The target was a phage tail assembly chaperone protein (E, or 41 or 14) from Negativicutes, possibly a single domain of it.

Target sequence: MAEEKQLEKIETVEAEVIDDEKVLKLKKPLSNGKSELVFDFEKINGYTLIRCEKASKKEDPSIAVQSLSQIYQAHVAAAAANVRYDDILSLNASDFTAACLKAQAFLLNTGR

Starting nanobody, numbered sequentially along the chain: QVQLQESGGGLVQPGGSLRLSCAASGRTDSIYFDGWFRQAPGKGREFVASISSDGSNTDYTDSVKGRFTISRDNAKNTMYLQMNNLKPEDTATYYCAREDVPGSRFSEEDVDHWGQGTQVTVSS

Computed backbone of the complex, before any changes:
């Protein structure tokens, strides 16, 4: 009884962490009514990253380290969430920062 | 090696409806956006609507909101544009388009693949 309750509590916490890691609930919906972003970084490949780099360099050619640039991070976040870059830019500041941080974590997660 | 083929254009009376289809060959599971542009005679090509590869994210130019609906059927690799309450100003050549990576906006210069175009004429 107590062990099952503790295990169930642990599983619930782990599920919530996994959900929070992949999902960002928006304080204000996007213009098309979308109220959350679901980030699927497993669909991101090198082709996508290189094209995000092209887009970020077009906006700011002075970027020296793409993985640390919020511009690049926002492009990668948009790709992972299947939204436009302008959708990411339109988020309030805390949601924008959260989206960029999820992309940064992915980009820096491993050289593996 | 994505090729896009439009169909469904034609002549329709004001207030009428048409459904455009865009069949893609070389189906992919990659991240991309598909959409529609249109070009009236003597004018530039303008954005109409876009849809993400998984169908979860759609957008429309203001003049078509509430009248046009973009959708997709990924089992058929086909995108659709349902056009209701058509007006003479909707008369144009409609092009389907694919952007292989989502840019800042679905813009003409960032489109990687274009269809051949299909004519829509709204006239009494």
């Amino acid at each position: 009884m107590a062990e099952e309750k503790q295990l169930e509590k642990i599983e619930t916490v782990e599920a919530e962490v996994i959900d929070d890691e992949k999902v960002l609930k928006l304080k204000k919906p996007l213009s098309n009514g979308k109220s959350e972003l679901v980030f699927d970084f497993e669909k991101i490949n090198g082709y996508t990253l290189i094209r995000c780099e092209k887009a970020s360099k077009k906006e700011d050619p002075s970027i020296a380290v793409q993985s640390l640039s919020q511009i690049y991070q926002a492009h990668v976040a948009a790709a992972a969430a299947n939204v436009r870059y302008d959708d990411i830019l339109s988020l309030n500041a805390s949601d924008f920062t959260a989206a960029c941080l999820k992309a940064q974590a992915f980009l820096l997660n491993t050289g593996r | 090696q994505v090729q896009l083929q439009e169909s469904g254009g034609g002549l329709v009376q004001p207030g009428g409806s048409l459904r455009l289809s865009c069949a893609a060959s070389g189906r992919t599971d990659s991240i991309y956006f598909d959409g529609w542009f249109r070009q009236a005679p003597g004018k530039g090509r303008e954005f109409v609507a876009s849809i993400s590869s998984d169908g979860s994210n759609t957008d429309y130019t203001d003049s078509v909101k509430g009248r046009f609906t973009i959708s997709r059927d990924n089992a058929k690799n086909t995108m659709y544009l349902q056009m209701n309450n058509l007006k003479p100003e909707d008369t144009a050549t409609y092009y389907c388009a694919r952007e292989d990576v989502p840019g800042s906006r679905f813009s003409e210069e960032d489109v990687d693949h274009w269809g051949q175009g299909t004519q829509v004429t709204v006239s009494s």

All structures and binding outcomes described here were computed, and none was measured.

The first round combined S52K in CDR2 with D100A in CDR3, and our model suggested that the pair severely hindered recognition of the target. S52 had only grazed the target's N82, while D100 had formed a salt bridge and a backbone hydrogen bond with the target's R51. The variant could not be placed reliably. Crowding by the long lysine or loss of the charge pair might have been responsible.

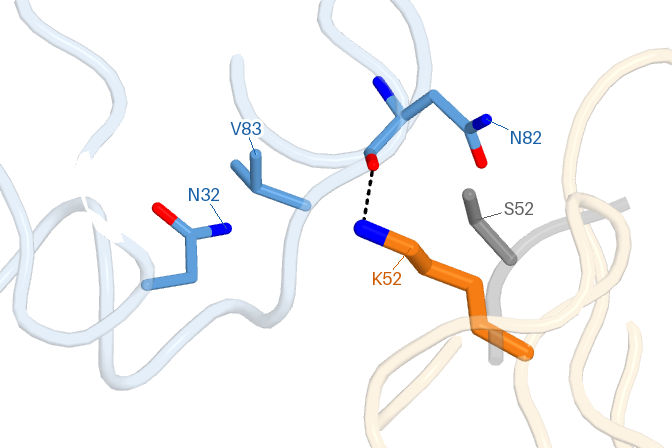
S52K beside target residues N32, N82 and V83, with the old side chain in gray, the new one in orange and the target in blue. Dashes in these pictures mark polar contacts in a single prediction; the discussion ignores those that don't recur across predictions.

Predicted affinity following F33E, in CDR1, turned out lower. The phenylalanine had rested on the target loop formed by N82, V83 and R84, and with glutamate no dependable binding mode emerged. Although an acid could in principle pair with that arginine, the loop seemed to favor the broad, nonpolar face of a ring.

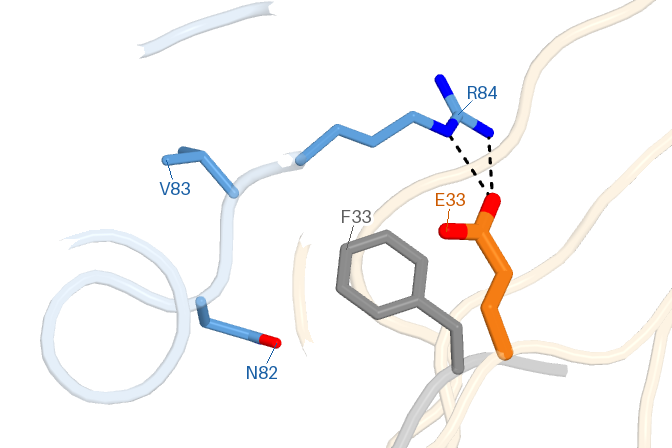
F33E with target residues N82, V83 and R84.

Carrying P102F in CDR3, the binder was improved in predicted binding over the starting design. Proline had packed against the target's A79, and phenylalanine kept that contact while reaching T48 and C52. Elsewhere, the binder's S53 gained a hydrogen bond to the target's N82, while N57 lost its bond to the target's D87 and D110 its salt bridge to the target's K58. Covering more of the helical surface apparently outweighed these polar losses, and the variant became the best design so far.

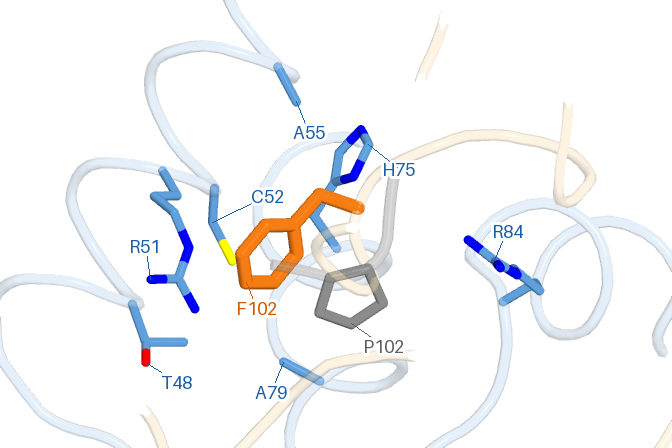
P102F among target residues including T48, R51, C52 and A79.

The variant with N57S in CDR2 and E99R in CDR3 was predicted to be a much weaker binder than the best design so far. N57 had hydrogen-bonded to the target's N32 and the backbone of N82, and E99 had paired with the target's R84. No reliable complex was obtained. Serine may have been too short to reach the same partners, and arginine at 99 would have replaced an attraction with a repulsion.

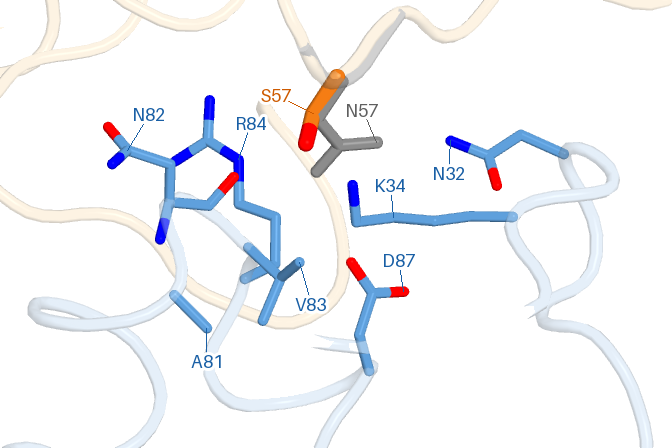
N57S, laid onto the earlier design's pose, near target residues N32, N82, V83 and D87.

Our model suggested that S30V in CDR1 together with D54Y in CDR2 hindered recognition. Valine, like the serine before it, made only glancing contact near the target's K43. Tyrosine lay against the target's K43 and N82 and bonded to N82 through its backbone, in place of the aspartate's side-chain bond. Since new hydrogen bonds also appeared elsewhere, the contacts did not readily explain the decline.

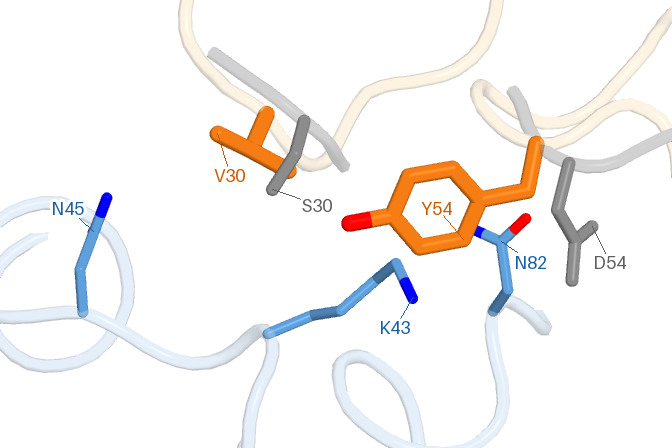
D54Y and S30V with target residues K43, N45 and N82.

Computed affinity following N57F and G103H turned out far lower, and the binder had no well-defined position on the target. Phenylalanine could not supply the hydrogen bonds that N57 had made to the target's N32 and N82. In CDR3, histidine put a bulky ring where glycine had just brushed the target's R84 and Y85. Either change could have disrupted the fit.

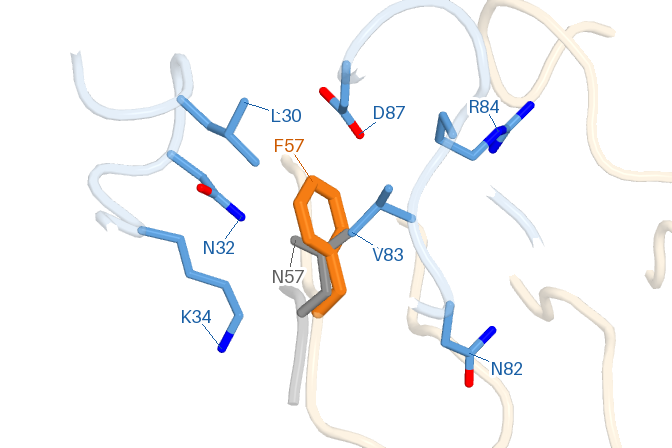
N57F near target residues N32, K34, N82 and V83.

Carrying D54N and D100L, the binder was improved in modelled binding, and both substitutions were kept. N54 still packed on the target's N82, now bonding to it through the binder's backbone. S53 added a similar bond, although N57 lost its own to the N82 backbone. Leucine packed on the target's R51, as the aspartate had done, by this stage without a salt bridge. Each change removed a negative charge, which may have lowered the cost of shedding water at the interface.

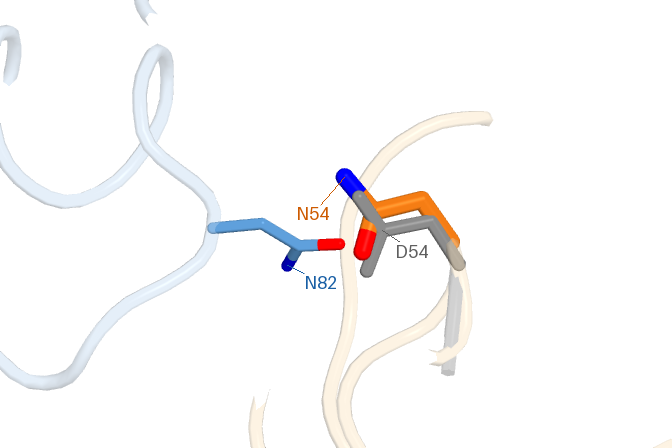
D54N beside target residue N82.

The variant with I31W and F33D, both in CDR1, was computed to bind far more weakly than the best design so far. I31 had fitted against the target's K43, I44 and A79, and F33 had covered the loop from N82 to R84. The new complex could not be modelled with confidence. Tryptophan was plausibly too large, and aspartate repeated the unfavorable exchange of ring for acid at 33.

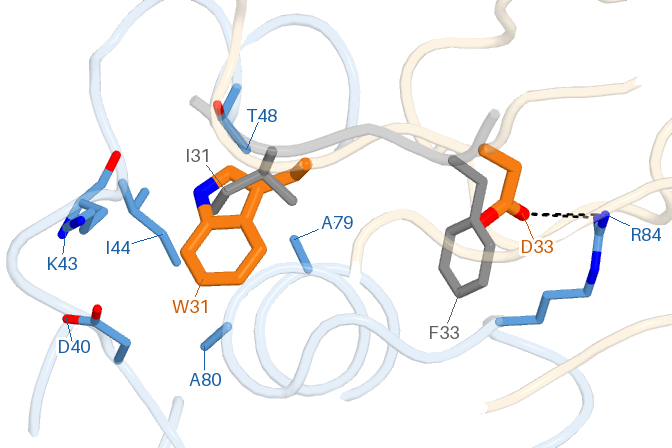
I31W and F33D with target residues including K43, I44, A79 and R84.

Our model suggested that I31T with V101S hindered recognition. Threonine formed a hydrogen bond to the target's T48 but gave up the isoleucine's packing on K43, I44 and A79. In CDR3, valine had leaned on the target's R51, which serine hardly reached. A new polar bond seemed to be poor compensation for the lost nonpolar contact.

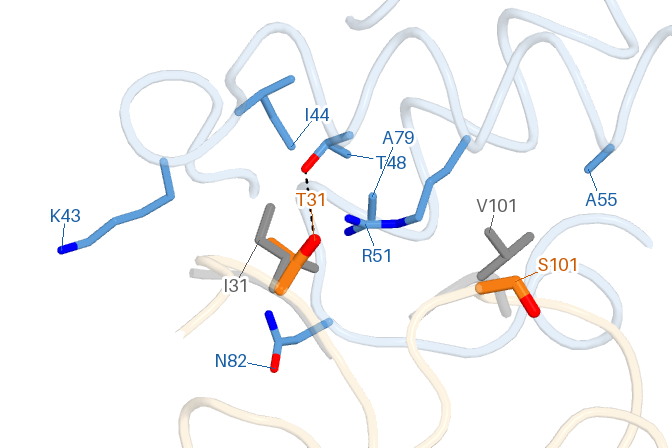
I31T and V101S with target residues including K43, T48, R51 and A79.

Predicted affinity following S30G alone turned out lower. In the best design so far, S30 hydrogen-bonded to the backbone of the target's K43, whereas glycine merely skimmed N45. The neighboring D29 also lost its salt bridge to the target's R51, which paired with the binder's D112 instead. The serine hydroxyl probably helped to hold CDR1 in place.

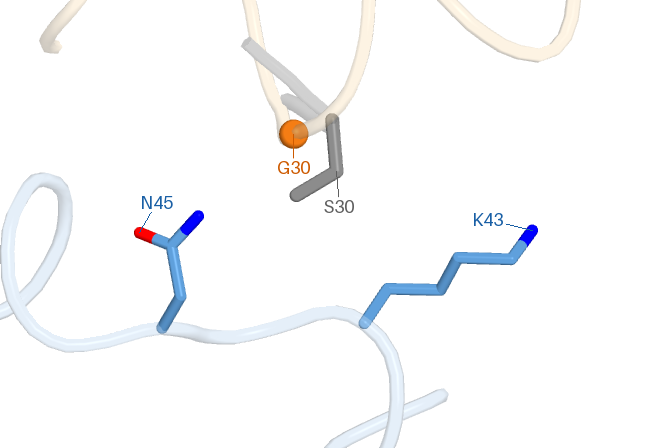
S30G with target residues K43 and N45.

Carrying G103T and F106M in CDR3, the binder was improved in predicted binding and became the best design so far. Where glycine had made little contact, threonine packed on the target's Y85 and formed main-chain hydrogen bonds with Y85 and D86. F102 likewise bonded to the Y85 backbone, and S104 to the target's R84. Methionine largely gave up the packing of F106 on R84, but F102 now lay against that arginine. Threonine's branching at the beta carbon favors an extended backbone and may have encouraged this strand-like pairing, though the methionine could also have contributed.

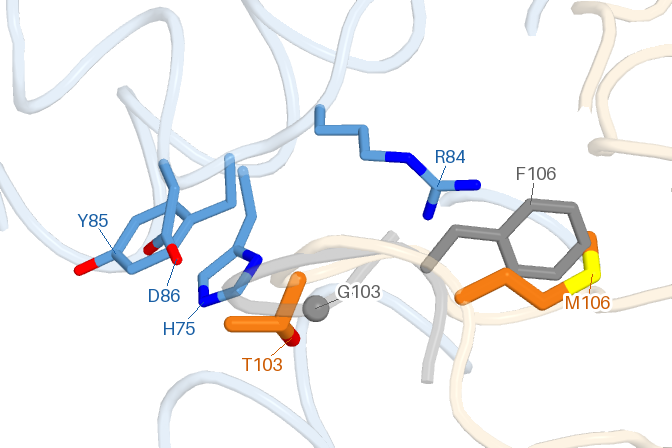
G103T and F106M with target residues H75, R84, Y85 and D86.

The variant with N54D and S104A was predicted to be a much weaker binder than the best design so far. Aspartate still packed on the target's N82 but lacked the backbone hydrogen bond made by N54, and the binder's S52 also lost its bond to N82. Alanine preserved the backbone bond from position 104 to the target's R84. The visible damage therefore lay in CDR2, although a cost of removing the S104 hydroxyl could not be excluded.

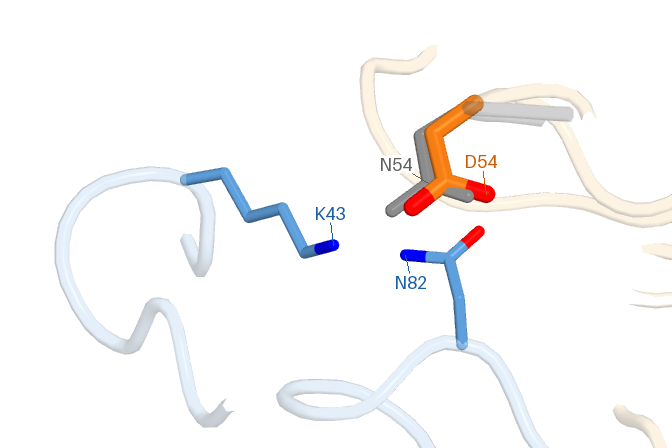
N54D with target residues K43 and N82.

Our model suggested that S30G with L100D hindered recognition. Glycine again forfeited the bond to the target's K43 backbone, and D29 again lost its salt bridge. Aspartate at 100 did not pair with the target's R51, on which leucine had packed, but instead hydrogen-bonded to and packed on Y47. Because S30G had been unfavorable by itself, the aspartate's share was uncertain.

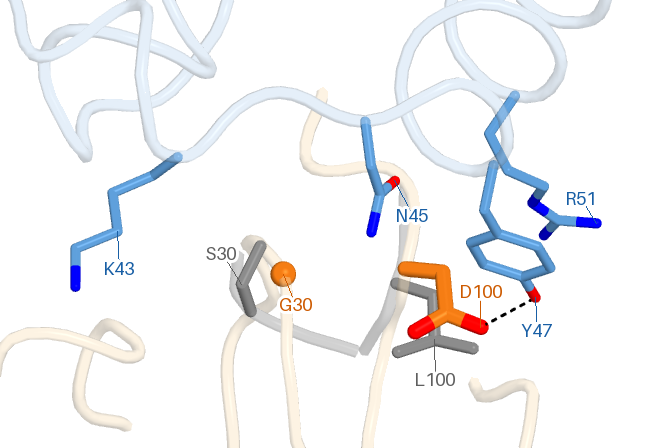
L100D and S30G with target residues K43, N45, Y47 and R51.

Computed affinity following I31V and T103V turned out higher, and both were carried forward. V31 still packed on the target's K43 and A79, though no longer on I44. V103 retained the threonine's main-chain bonds to the target's Y85 and D86 and its packing on Y85. With no new contacts, the gain had no obvious source. One possibility was that a methyl group suited the surface of Y85 better than a hydroxyl did.

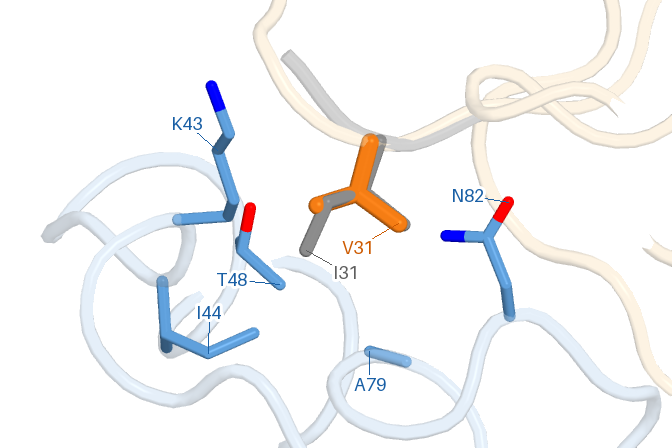
I31V among target residues K43, I44, T48 and A79.

Carrying N54D and F102I, the binder was impaired in predicted binding relative to the best design so far. Isoleucine kept the phenylalanine's packing on the target's R84 and its main-chain bond to Y85, but lost contact with A79. D54 hydrogen-bonded to the target's N82, yet S52 and S53 both lost their bonds to it. The smaller side chain at 102 and the loosened hold on N82 were both plausible causes.

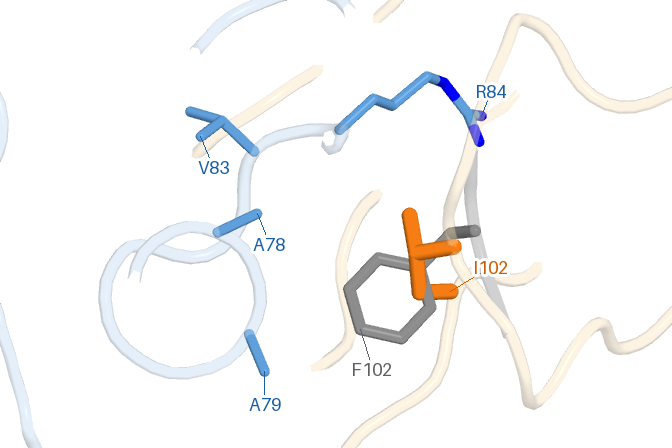
F102I with target residues A78, A79, V83 and R84.

The variant with V103S and M106F was modelled as a far weaker binder than the best design so far. Serine lost the valine's main-chain bonds to the target's Y85 and D86 along with its packing on Y85. Phenylalanine at 106 regained contact with the target's R84, and some contacts appeared elsewhere, without making up the deficit. The result was consistent with the backbone pairing depending on a beta-branched residue at 103.

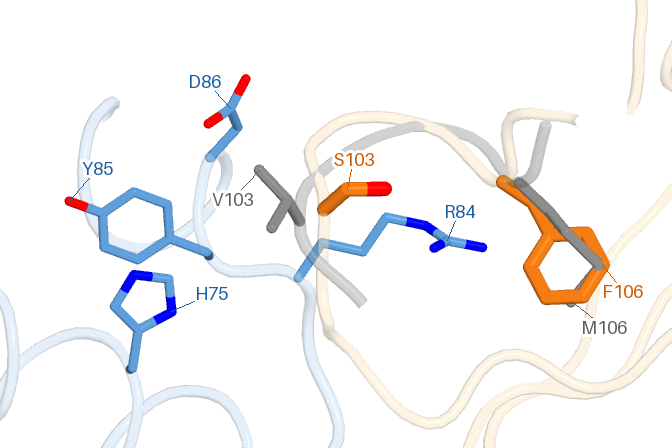
V103S and M106F with target residues H75, R84, Y85 and D86.

Our model suggested that R27F in CDR1 with F102E severely hindered recognition. R27 had only brushed the target's Y47, and its replacement found no stable partner. Glutamate at 102 kept the main-chain bond to the target's Y85 but lost the ring's packing on A79 and R84, while S52 lost its bond to the target's N82. Placing a charge on a site that had accommodated nonpolar side chains seemed the likelier problem.

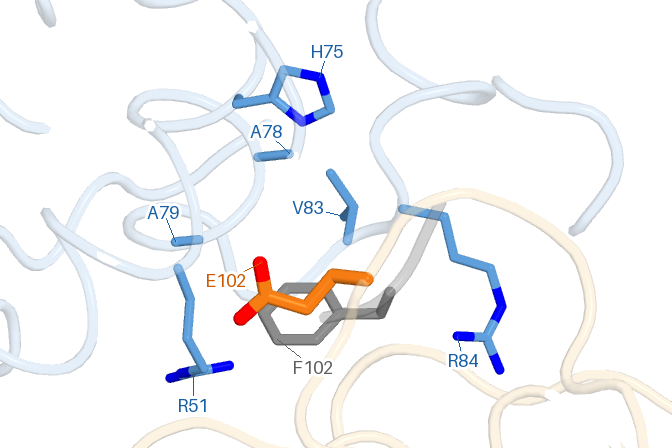
F102E among target residues including R51, H75, A79 and R84.

Predicted affinity following N57V and L100E turned out far lower. Valine packed on the target's V83 but could not replace the asparagine's hydrogen bonds to N32 and the N82 backbone, and S52 lost its bond to N82 as well. Glutamate at 100 both packed on the target's R51 and formed a salt bridge with it. Any benefit from that charge pair was apparently too small to offset the disturbance in CDR2.

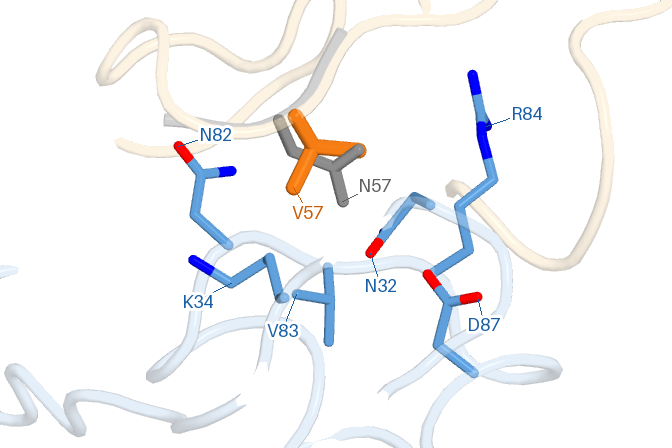
N57V with target residues including N32, N82 and V83.

Carrying E99D and V103G, the binder was greatly impaired in computed binding. The shorter acid at 99 still formed the salt bridge with the target's R84. Glycine kept the main-chain bond to the target's Y85 but lost the one to D86 and the packing on Y85. The neighboring V101 and F102 also stopped packing on the target's R51 and R84, respectively, suggesting that a more flexible CDR3 sat less snugly.

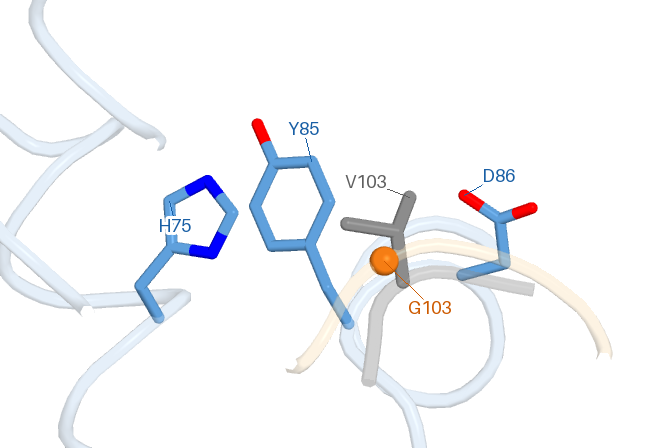
V103G with target residues H75, Y85 and D86.

The best design overall came from the fourteenth round and carried I31V, D54N, D100L, P102F, G103V and F106M. Its interface was modelled with confidence, and it was predicted to bind far better than the starting nanobody.

Final sequence: QVQLQESGGGLVQPGGSLRLSCAASGRTDSVYFDGWFRQAPGKGREFVASISSNGSNTDYTDSVKGRFTISRDNAKNTMYLQMNNLKPEDTATYYCARELVFVSRMSEEDVDHWGQGTQVTVSS

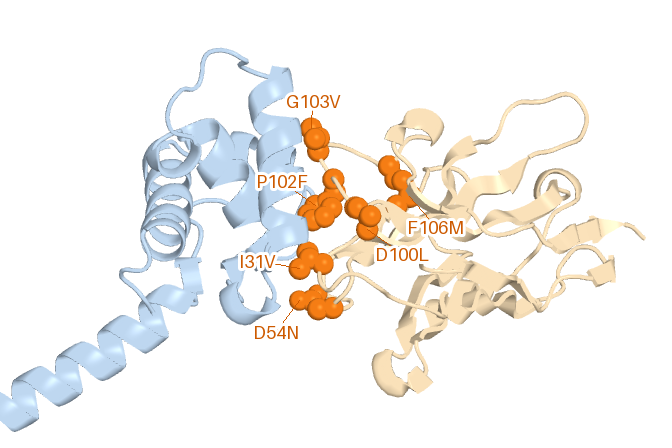
The whole final complex, with the target in pale blue, the binder in pale orange and side chains that differ from the start as orange spheres.

The predictions favored a binder that gripped the target from N82 to D86 and covered the adjoining helices with nonpolar side chains. In CDR3, they favored an aromatic ring at 102 against the target's A79 and R84, and a beta-branched residue at 103, such as valine, with its backbone paired to Y85 and D86. Leucine at 100 and valine at 101 lay on the target's R51, and an acid at 99 paired with R84. In CDR1, they favored serine at 30 for the target's K43 backbone, a medium-sized aliphatic residue at 31 against K43 and A79, and phenylalanine at 33 over the N82 to R84 loop. In CDR2, they favored neutral hydrogen-bonding residues, S52, S53, N54 and N57, around the target's N82, with N57 also reaching N32.

The predictions argued against acids at 33, 54 and 102, positive charge at 52 or 99, tryptophan or threonine at 31, glycine at 30, glycine, serine or histidine at 103, and the replacements tried for N57. Only P102F, F33E and S30G were tested alone, so the other preferences remained inferences from paired substitutions.